The starting design is a nanobody with no settled way of sitting on its target, the KH-like domain of the GTPase Der from Sulfurimonas denitrificans. All structures and binding effects here are computed, not measured.

Target sequence: QHIKTSELNVVLEKALRRHQLPSMRGQIIRIYYATQYETRPPKIAIVMNKPRGLHFTYRRYLTNKLREAFSFSGTPVLFKAKKRG

Starting nanobody: QWQLVESGGGLVQAGGSLRLSCTASGFTIRGLFVAWYRQTAGNEREWVAFIINEDNKDYAKSVKGRFTISRDNAKNTVYLQMNSLKPEDTAVYYCATYGGEKRSLGGKEYWGQGTPVTVSS

Folding the sequences together gives this model.
């Protein structure tokens, strides 16, 4: 089960607007995009300026929003935070 | 027109090596997320590796230590160096990239047509 990158990022954009990541050491944490690169289990790369800012509580929040939107059941969703470069 | 074209597949004996290429035309591959996948008949497509830049790569467990992903921005090409090949690596290999808007969380995926790799025992 593969989520198209465009659909994933629409949901991610809405999730970020509703509950933004807090600033870290005076710097705004930006998520540039996400893409699902594996399906069993779903693994999602999140490309951002400060990967360390994707803390556990926010990962859980995103998991809940993805399960709500795409009806994942019982499967862990794994996030890999990566710096854009 | 944005295109990805894979090349470099072929027939090789177990223990051998192949280098796959994924060349972009119509857009610049620099800085883009690029991934390799593979697919055998009757099975779902399996992720193999991705690259964002030389410091941000990752590999599937089954290929880690044997495969290396890299990018040559001057040639607008991403490579998959496959060493110590096993019959289990036999598949059609595809590259894909996320080529959406730079300032948007949204974007579109682009896929190549695939290059077949056969590893004989």
């Amino acid at each position: 089960q593969h989520i198209k990158t465009s659909e994933l990022n629409v949901v991610l954009e809405k999730a970020l607007r509703r509950h933004q990541l807090p600033s870290m050491r005076g710097q705004i944490i930006r998520i540039y995009y996400a893409t699902q690169y594996e399906t069993r289990p779903p693994k999602i790369a999140i490309v951002m300026n400060k990967p360390r800012g994707l803390h556990f509580t926010y990962r859980r929040y995103l998991t809940n929003k993805l399960r709500e939107a795409f009806s994942f059941s019982g499967t862990p969703v794994l996030f890999k935070a990566k710096k854009r470069g | 027109q944005w295109q990805l074209v894979e090349s470099g597949g072929g027939l090789v004996q177990a223990g051998g090596s192949l280098r796959l290429s994924c060349t972009a035309s119509g857009f610049t591959i620099r800085g883009l997320f690029v991934a390799w996948y593979r697919q055998t008949a009757g099975n779902e497509r399996e992720w193999v590796a991705f690259i964002i830049n030389e410091d941000n790569k990752d590999y599937a467990k089954s290929v880690k230590g044997r495969f290396t992903i890299s990018r040559d921005n001057a040639k607008n090409t991403v490579y998959l160096q496959m060493n110590s090949l096993k019959p289990e690596d036999t598949a059609v290999y595809y590259c894909a990239t996320y080529g959406g808007e730079k300032r948007s969380l949204g974007g579109k995926e682009y896929w190549g047509q695939g290059t077949p790799v056969t590893v004989s025992s």

Each mutant is made from the working design, meaning the best so far, and is compared with it. Replacements are always in the nanobody, whose binding loops are CDR1, CDR2 and CDR3. Residues are numbered sequentially along each chain, not by an antibody scheme.

## Lys102 and Leu105

Changing Lys102 to Arg and Leu105 to Ile, both in CDR3, leaves computed binding about the same. Arg102 finds no lasting partner, and Ile105 only grazes the target's Glu13. Both replacements preserve the side chain's general character and seem to add little. The start remains the working design.

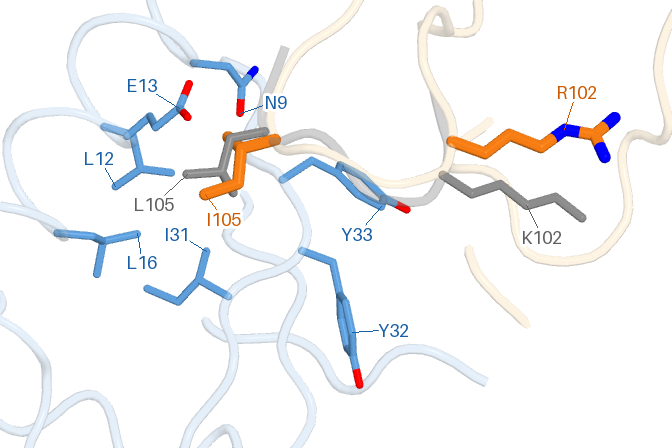
Lys102 to Arg and Leu105 to Ile, with old side chains gray, new ones orange and target residues, including Glu13, Tyr32 and Tyr33, blue. Here and below, any dashes link polar atoms that lie close in one sampled model; only those that persist from model to model count as bonds in the text.

## Asn53

Asn53 to Ser, in CDR2, is expected to enhance affinity. The nanobody now takes a definite position, with Ser53 resting against Gly85 at the end of the target chain. A shorter polar side chain may fit more easily beside that backbone. Ser53 is carried forward.

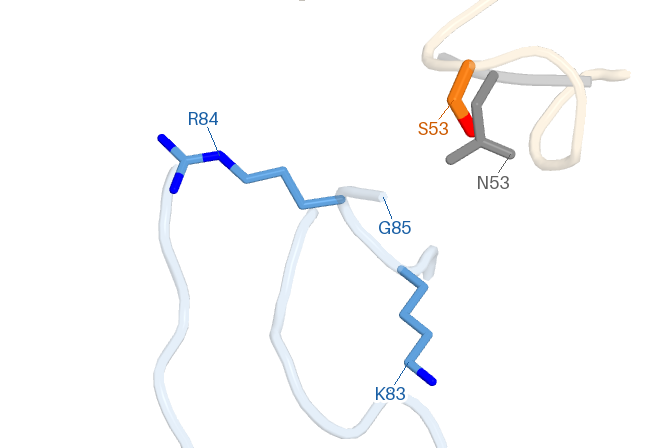
Asn53 to Ser beside target Lys83, Arg84 and Gly85.

## Phe33

With Phe33 to Thr in CDR1, computed binding goes down sharply. The phenyl ring lies against the target's Tyr33, Thr35, Tyr37 and Ala45, and without it the nanobody has no reliable placement. Threonine is probably too small to cover this largely hydrophobic patch, so Phe33 stays.

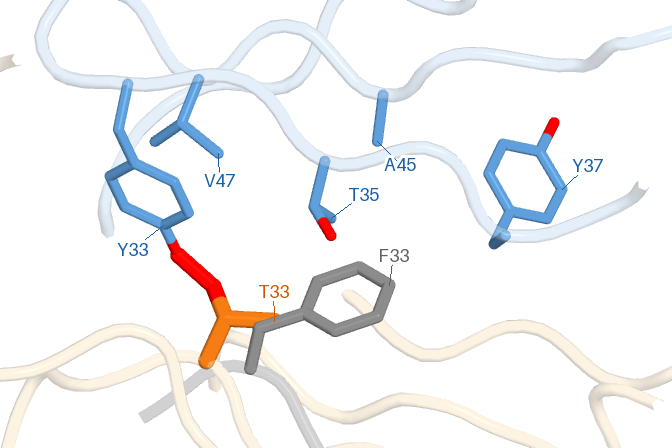
Phe33 to Thr among target Tyr33, Thr35, Tyr37 and Ala45.

## Glu109

Glu109 to Tyr, in CDR3, is computed to be strongly unfavorable. The glutamate hydrogen-bonds to the target's His2 and Thr5 and leans on His2, whereas the mutant forms no well-defined complex. A bulky phenol presumably cannot reproduce the bonds a carboxylate accepts. Glu109 is retained.

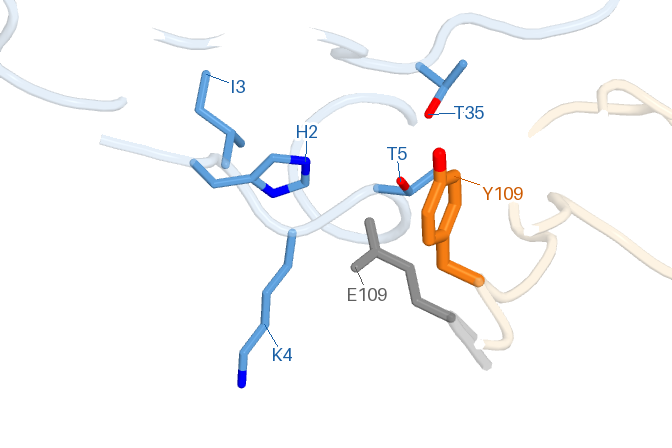
Glu109 to Tyr near target His2, Lys4 and Thr5.

## Asn56

Changing Asn56 to Asp in CDR2 is expected to reduce affinity greatly. Asn56 lies against the target's Lys83 and hydrogen-bonds to its backbone. With aspartate, the nanobody's position becomes uncertain. The two side chains have nearly the same shape, which suggests that the neutral amide matters. Asn56 stays.

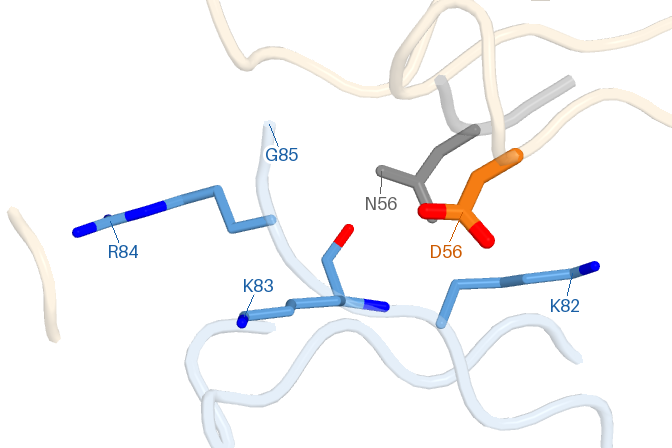
Asn56 to Asp alongside target Lys82, Lys83 and Arg84.

## Glu54 and Lys57

Together, Glu54 to Lys and Lys57 to Ile in CDR2 are computed to be favorable. The contacts do not explain why: position 54 has no stable partner before or after, and position 57 only brushes the target's Lys82 in both versions. Neither replacement can be credited alone, and both join Ser53 in the working design.

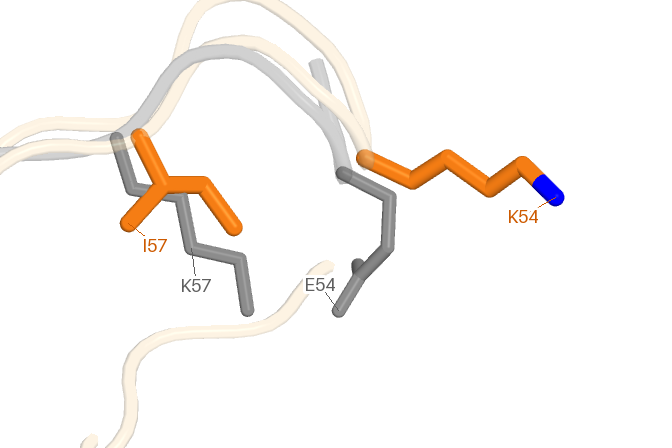
Glu54 to Lys and Lys57 to Ile, with no target residue near enough to draw.

## Ser53 and Asn56

When Ser53 to Asn is paired with Asn56 to Asp, computed binding falls steeply. In the working design, these CDR2 residues hydrogen-bond to the target's backbone at Arg84 and Lys83, respectively. The mutant has no dependable placement and is dropped. Asp56 is already unfavorable alone, so this pair says little about position 53.

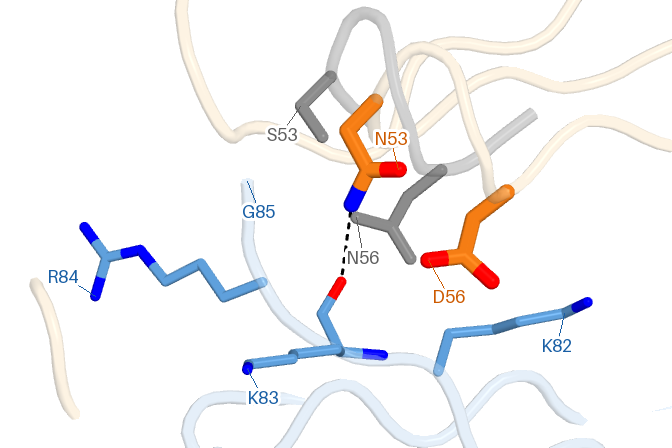
Ser53 to Asn and Asn56 to Asp beside target Lys82 through Gly85.

## Asn56 with lysine

Asn56 to Lys is computed to be highly unfavorable. A defined contact with the target's Lys83 gives way to an uncertain complex. Repulsion from this basic stretch is conceivable, but negatively charged aspartate also fares badly, so loss of the compact amide is the simpler inference. The working design is unchanged.

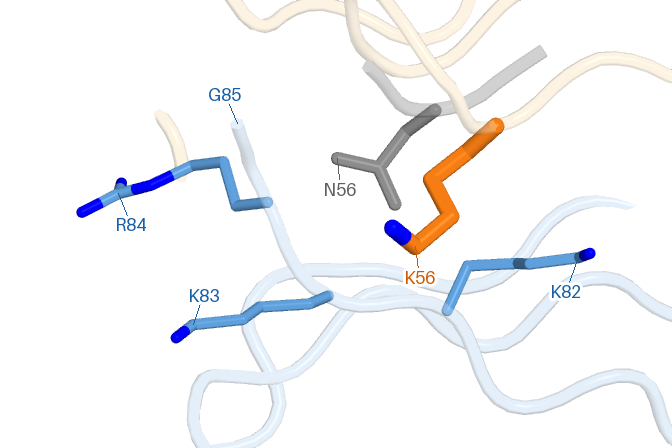
Asn56 to Lys near target Lys82, Lys83 and Arg84.

## Phe50 and Gly100

Phe50 to Met in CDR2, combined with Gly100 to Val in CDR3, is expected to reduce affinity substantially. Phe50 presses against the target's Tyr37, Lys80 and Lys82, while Gly100 has no regular contact. The mutant cannot be placed reliably and is discarded. Flexible methionine may be a poor substitute for a flat ring, or valine may strain the loop; the pair cannot separate these.

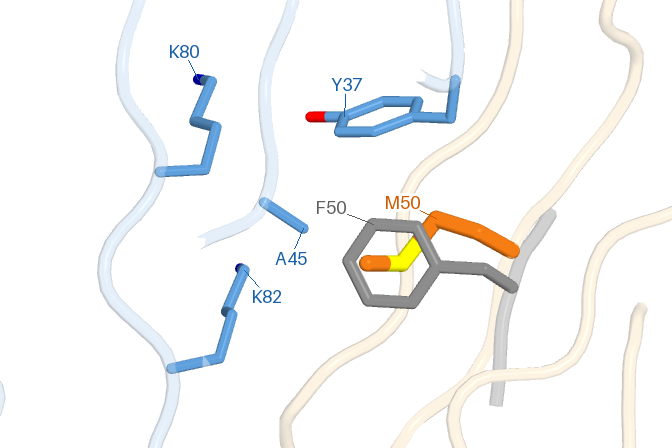
Phe50 to Met among target Tyr37, Lys80 and Lys82.

## Ile57 and Gly99

With Ile57 to Leu in CDR2 and Gly99 to Ser in CDR3, computed binding goes far down. Locally, only a faint touch on the target's Lys82 disappears, and position 99 still has no steady partner. Elsewhere, the nanobody's Tyr37 loses its hydrogen bond to the backbone of the target's Tyr37, and Asn56 and Asp58 stop packing against target Lys83 and Lys80, respectively. Altered loop shape may be responsible. Neither replacement is kept.

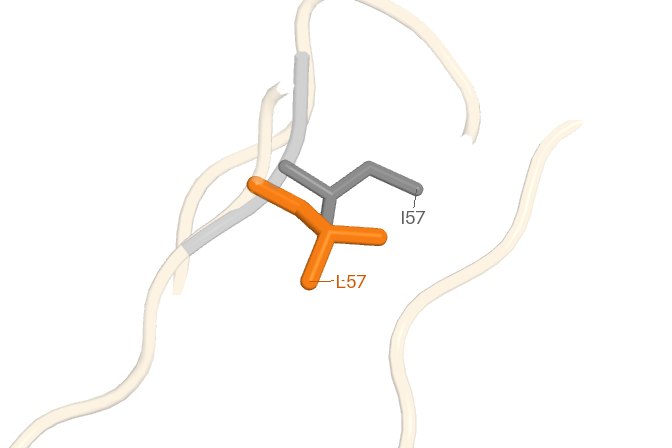
Ile57 to Leu, with no target residue within drawing range.

## Ser53

On its own, Ser53 to Asn is expected to reduce affinity markedly. Serine hydrogen-bonds to the backbone of the target's Arg84 and nestles against Gly85, and restoring asparagine leaves the complex ill-defined again. This supports a preference for the smaller residue, even with Lys54 and Ile57 present. Ser53 stays.

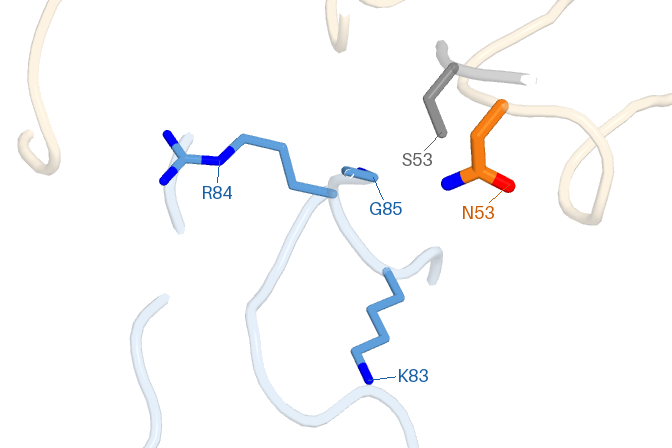
Ser53 to Asn next to target Lys83, Arg84 and Gly85.

## Lys102 and Glu109

Lys102 to Arg with Glu109 to Ile, both in CDR3, is computed to be very unfavorable. Lys102 merely skims the target's Tyr32, but Glu109 hydrogen-bonds to target His2 and Thr5. The mutant has no clear placement and is dropped. Since Arg102 is tolerated in an earlier pair, losing the carboxylate is the likelier cause, though it is not isolated here.

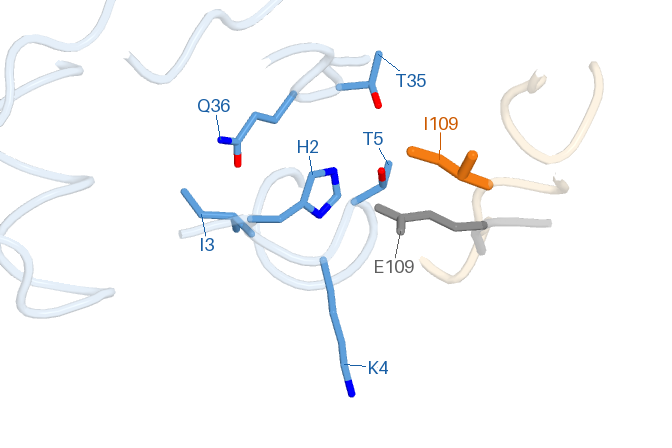
Glu109 to Ile near target His2, Thr5 and Thr35.

## Asn56 with glutamate

Asn56 to Glu sends computed binding sharply down. Where asparagine holds the backbone of the target's Lys83, glutamate yields no settled arrangement. An acid might look attractive beside so many basic residues, but this position appears to want a neutral hydrogen-bonding group over either charge. Asn56 is retained.

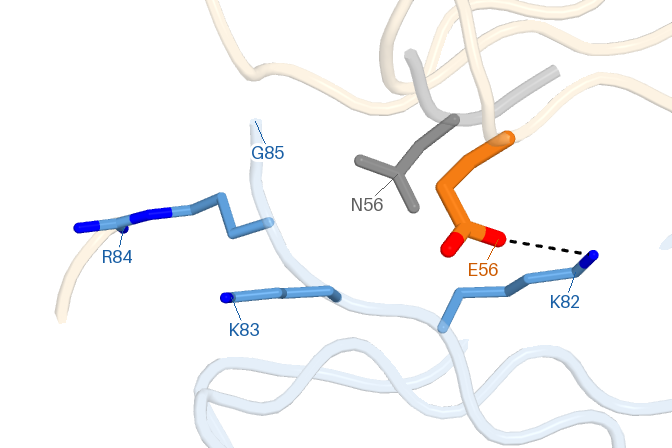
Asn56 to Glu beside target Lys82, Lys83 and Arg84.

## Gly100

Gly100 to Phe, in CDR3, leaves predicted affinity about level. Where glycine has no lasting partner, the new ring reaches the target's Tyr33, but the nanobody's Tyr98 loses its packing against target Thr5. Gain and loss may cancel, and glycine is kept.

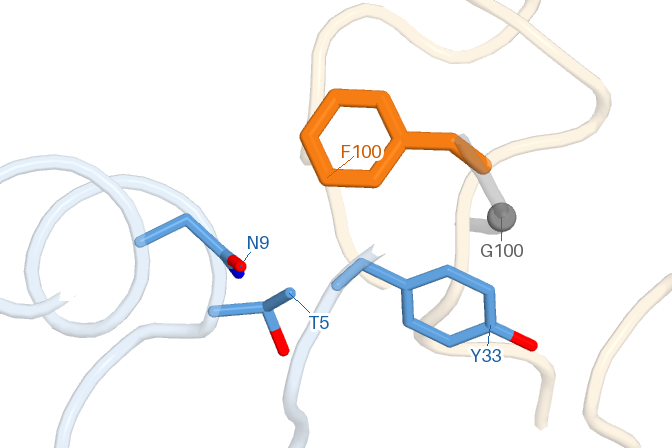
Gly100 to Phe with target Thr5, Asn9 and Tyr33.

## Phe33 with valine

Phe33 to Val is expected to reduce affinity greatly. Without the ring covering target Tyr33, Thr35, Tyr37 and Ala45, the complex is again poorly defined. Valine fares poorly, as threonine does, so hydrophobicity without reach seems insufficient. Phe33 remains.

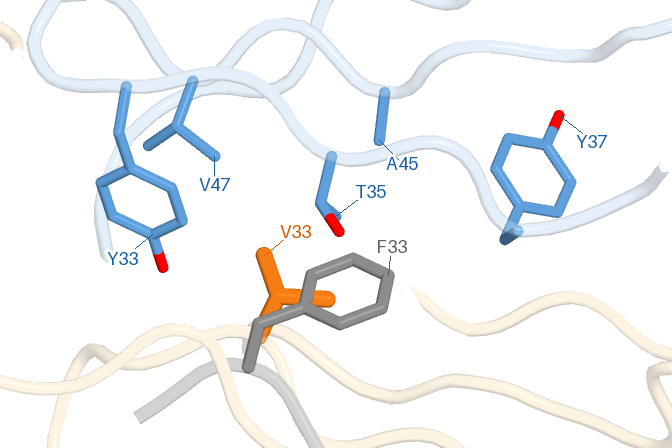
Phe33 to Val among target Tyr33, Thr35, Tyr37 and Ala45.

## Gly99 and Glu101

With Gly99 to Asp and Glu101 to Ser in CDR3, computed binding drops steeply. Gly99 has no lasting contact, and Glu101 only lightly meets target Tyr32, Tyr33 and Arg84, yet the mutant cannot be placed reliably. Lost flexibility or lost attraction to Arg84 could contribute. Neither replacement is kept.

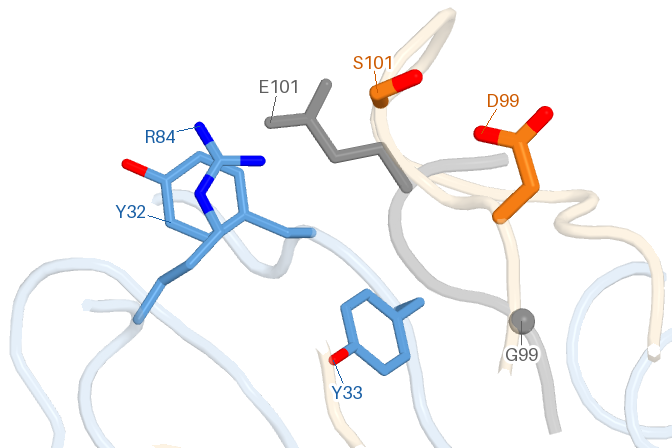
Gly99 to Asp and Glu101 to Ser near target Tyr32, Tyr33 and Arg84.

## Ile52

Ile52 to Gln, in CDR2, is computed to be strongly unfavorable. Isoleucine fits against target Val47, Lys82 and Arg84, while glutamine leaves the placement uncertain. A polar amide probably suits neither valine nor the hydrocarbon stems of the basic residues. Ile52 stays.

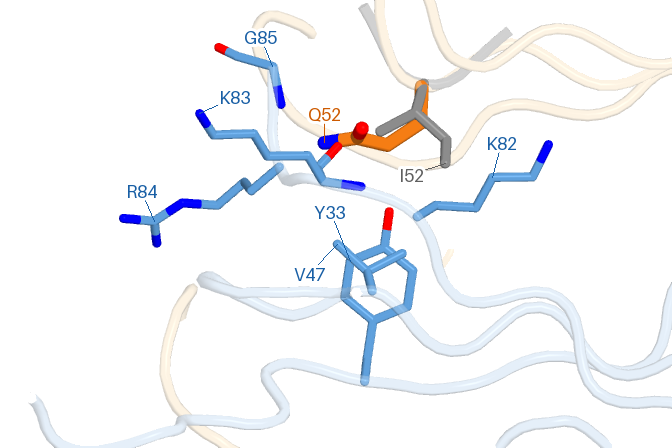
Ile52 to Gln among target Val47, Lys82 and Arg84.

## Ser53 and Glu101

Ser53 to Asn with Glu101 to Pro is expected to reduce affinity substantially. Asn53 keeps the hydrogen bond to the target's Arg84 backbone but loses the packing against Gly85, so serine's advantage may be fit. Pro101 brushes target Tyr32 and Tyr33 but no longer Arg84. Asn56 gains contact with target Lys82, while Asp58 stops packing against target Lys80. Either replacement could contribute, and the pair is dropped.

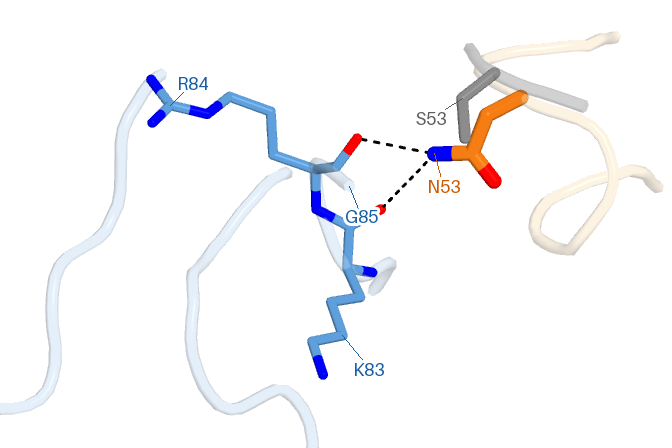
Ser53 to Asn beside target Lys83, Arg84 and Gly85.

## Gly106

With Gly106 to Asn in CDR3, computed binding goes up greatly. Glycine grazes the target's Ser6 and asparagine has no steady partner, so the effect appears indirect. Glu101 now packs against target Tyr32 and Tyr33, although Ser53 loses packing against target Gly85, as do Tyr98 and Glu109 against target Thr5. The loop may settle differently, but the contacts do not fully explain the gain. Asn106 is kept.

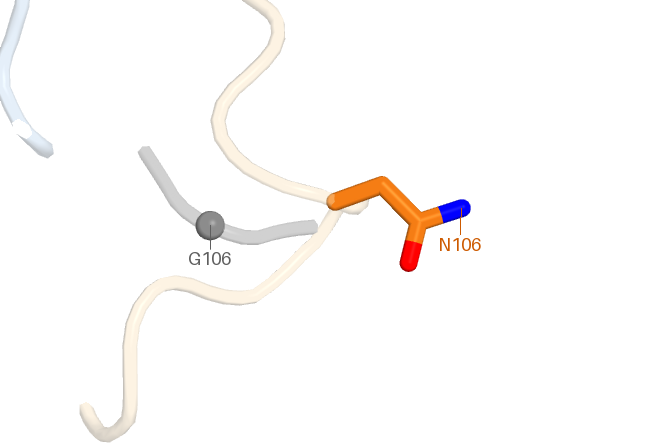
Gly106 to Asn, with the old nanobody laid onto the new pose and no target residue near enough to draw.

## The resulting design

The best design carries Ser53, Lys54, Ile57 and Asn106. It has a well-defined modelled interface and is predicted to bind far better than the start.

Final nanobody: QWQLVESGGGLVQAGGSLRLSCTASGFTIRGLFVAWYRQTAGNEREWVAFIISKDNIDYAKSVKGRFTISRDNAKNTVYLQMNSLKPEDTAVYYCATYGGEKRSLNGKEYWGQGTPVTVSS

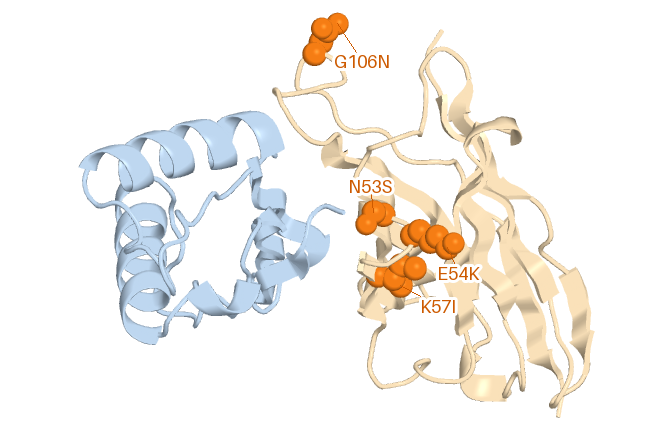
The whole complex, with the target pale blue, the nanobody pale orange and side chains that differ from the start as orange spheres.

## What this target wants

The predictions favor large nonpolar side chains over the target's strands: a ring at nanobody position 33, isoleucine at 52 and probably a ring at 50. The nanobody's Tyr37, Trp47 and Tyr98 also gather around the target's Tyr37, though no mutant varies them.

Around this core, the predictions favor specific polar groups: small Ser53 at the target's Arg84 backbone, neutral Asn56 against target Lys83, and Glu109 bonding to target His2 and Thr5. The nanobody's Glu44, Asp58 and Glu101 add salt bridges to target Arg40, the Lys80 and Lys82 pair, and Arg84, respectively. Asn106, and Lys54 with Ile57, are favored despite little side-chain contact.

The computed results argue against shrinking position 33, making 52 polar, putting asparagine at 53, placing either charge at 56, or exchanging the acid at 109 for an aromatic or, probably, an aliphatic side chain.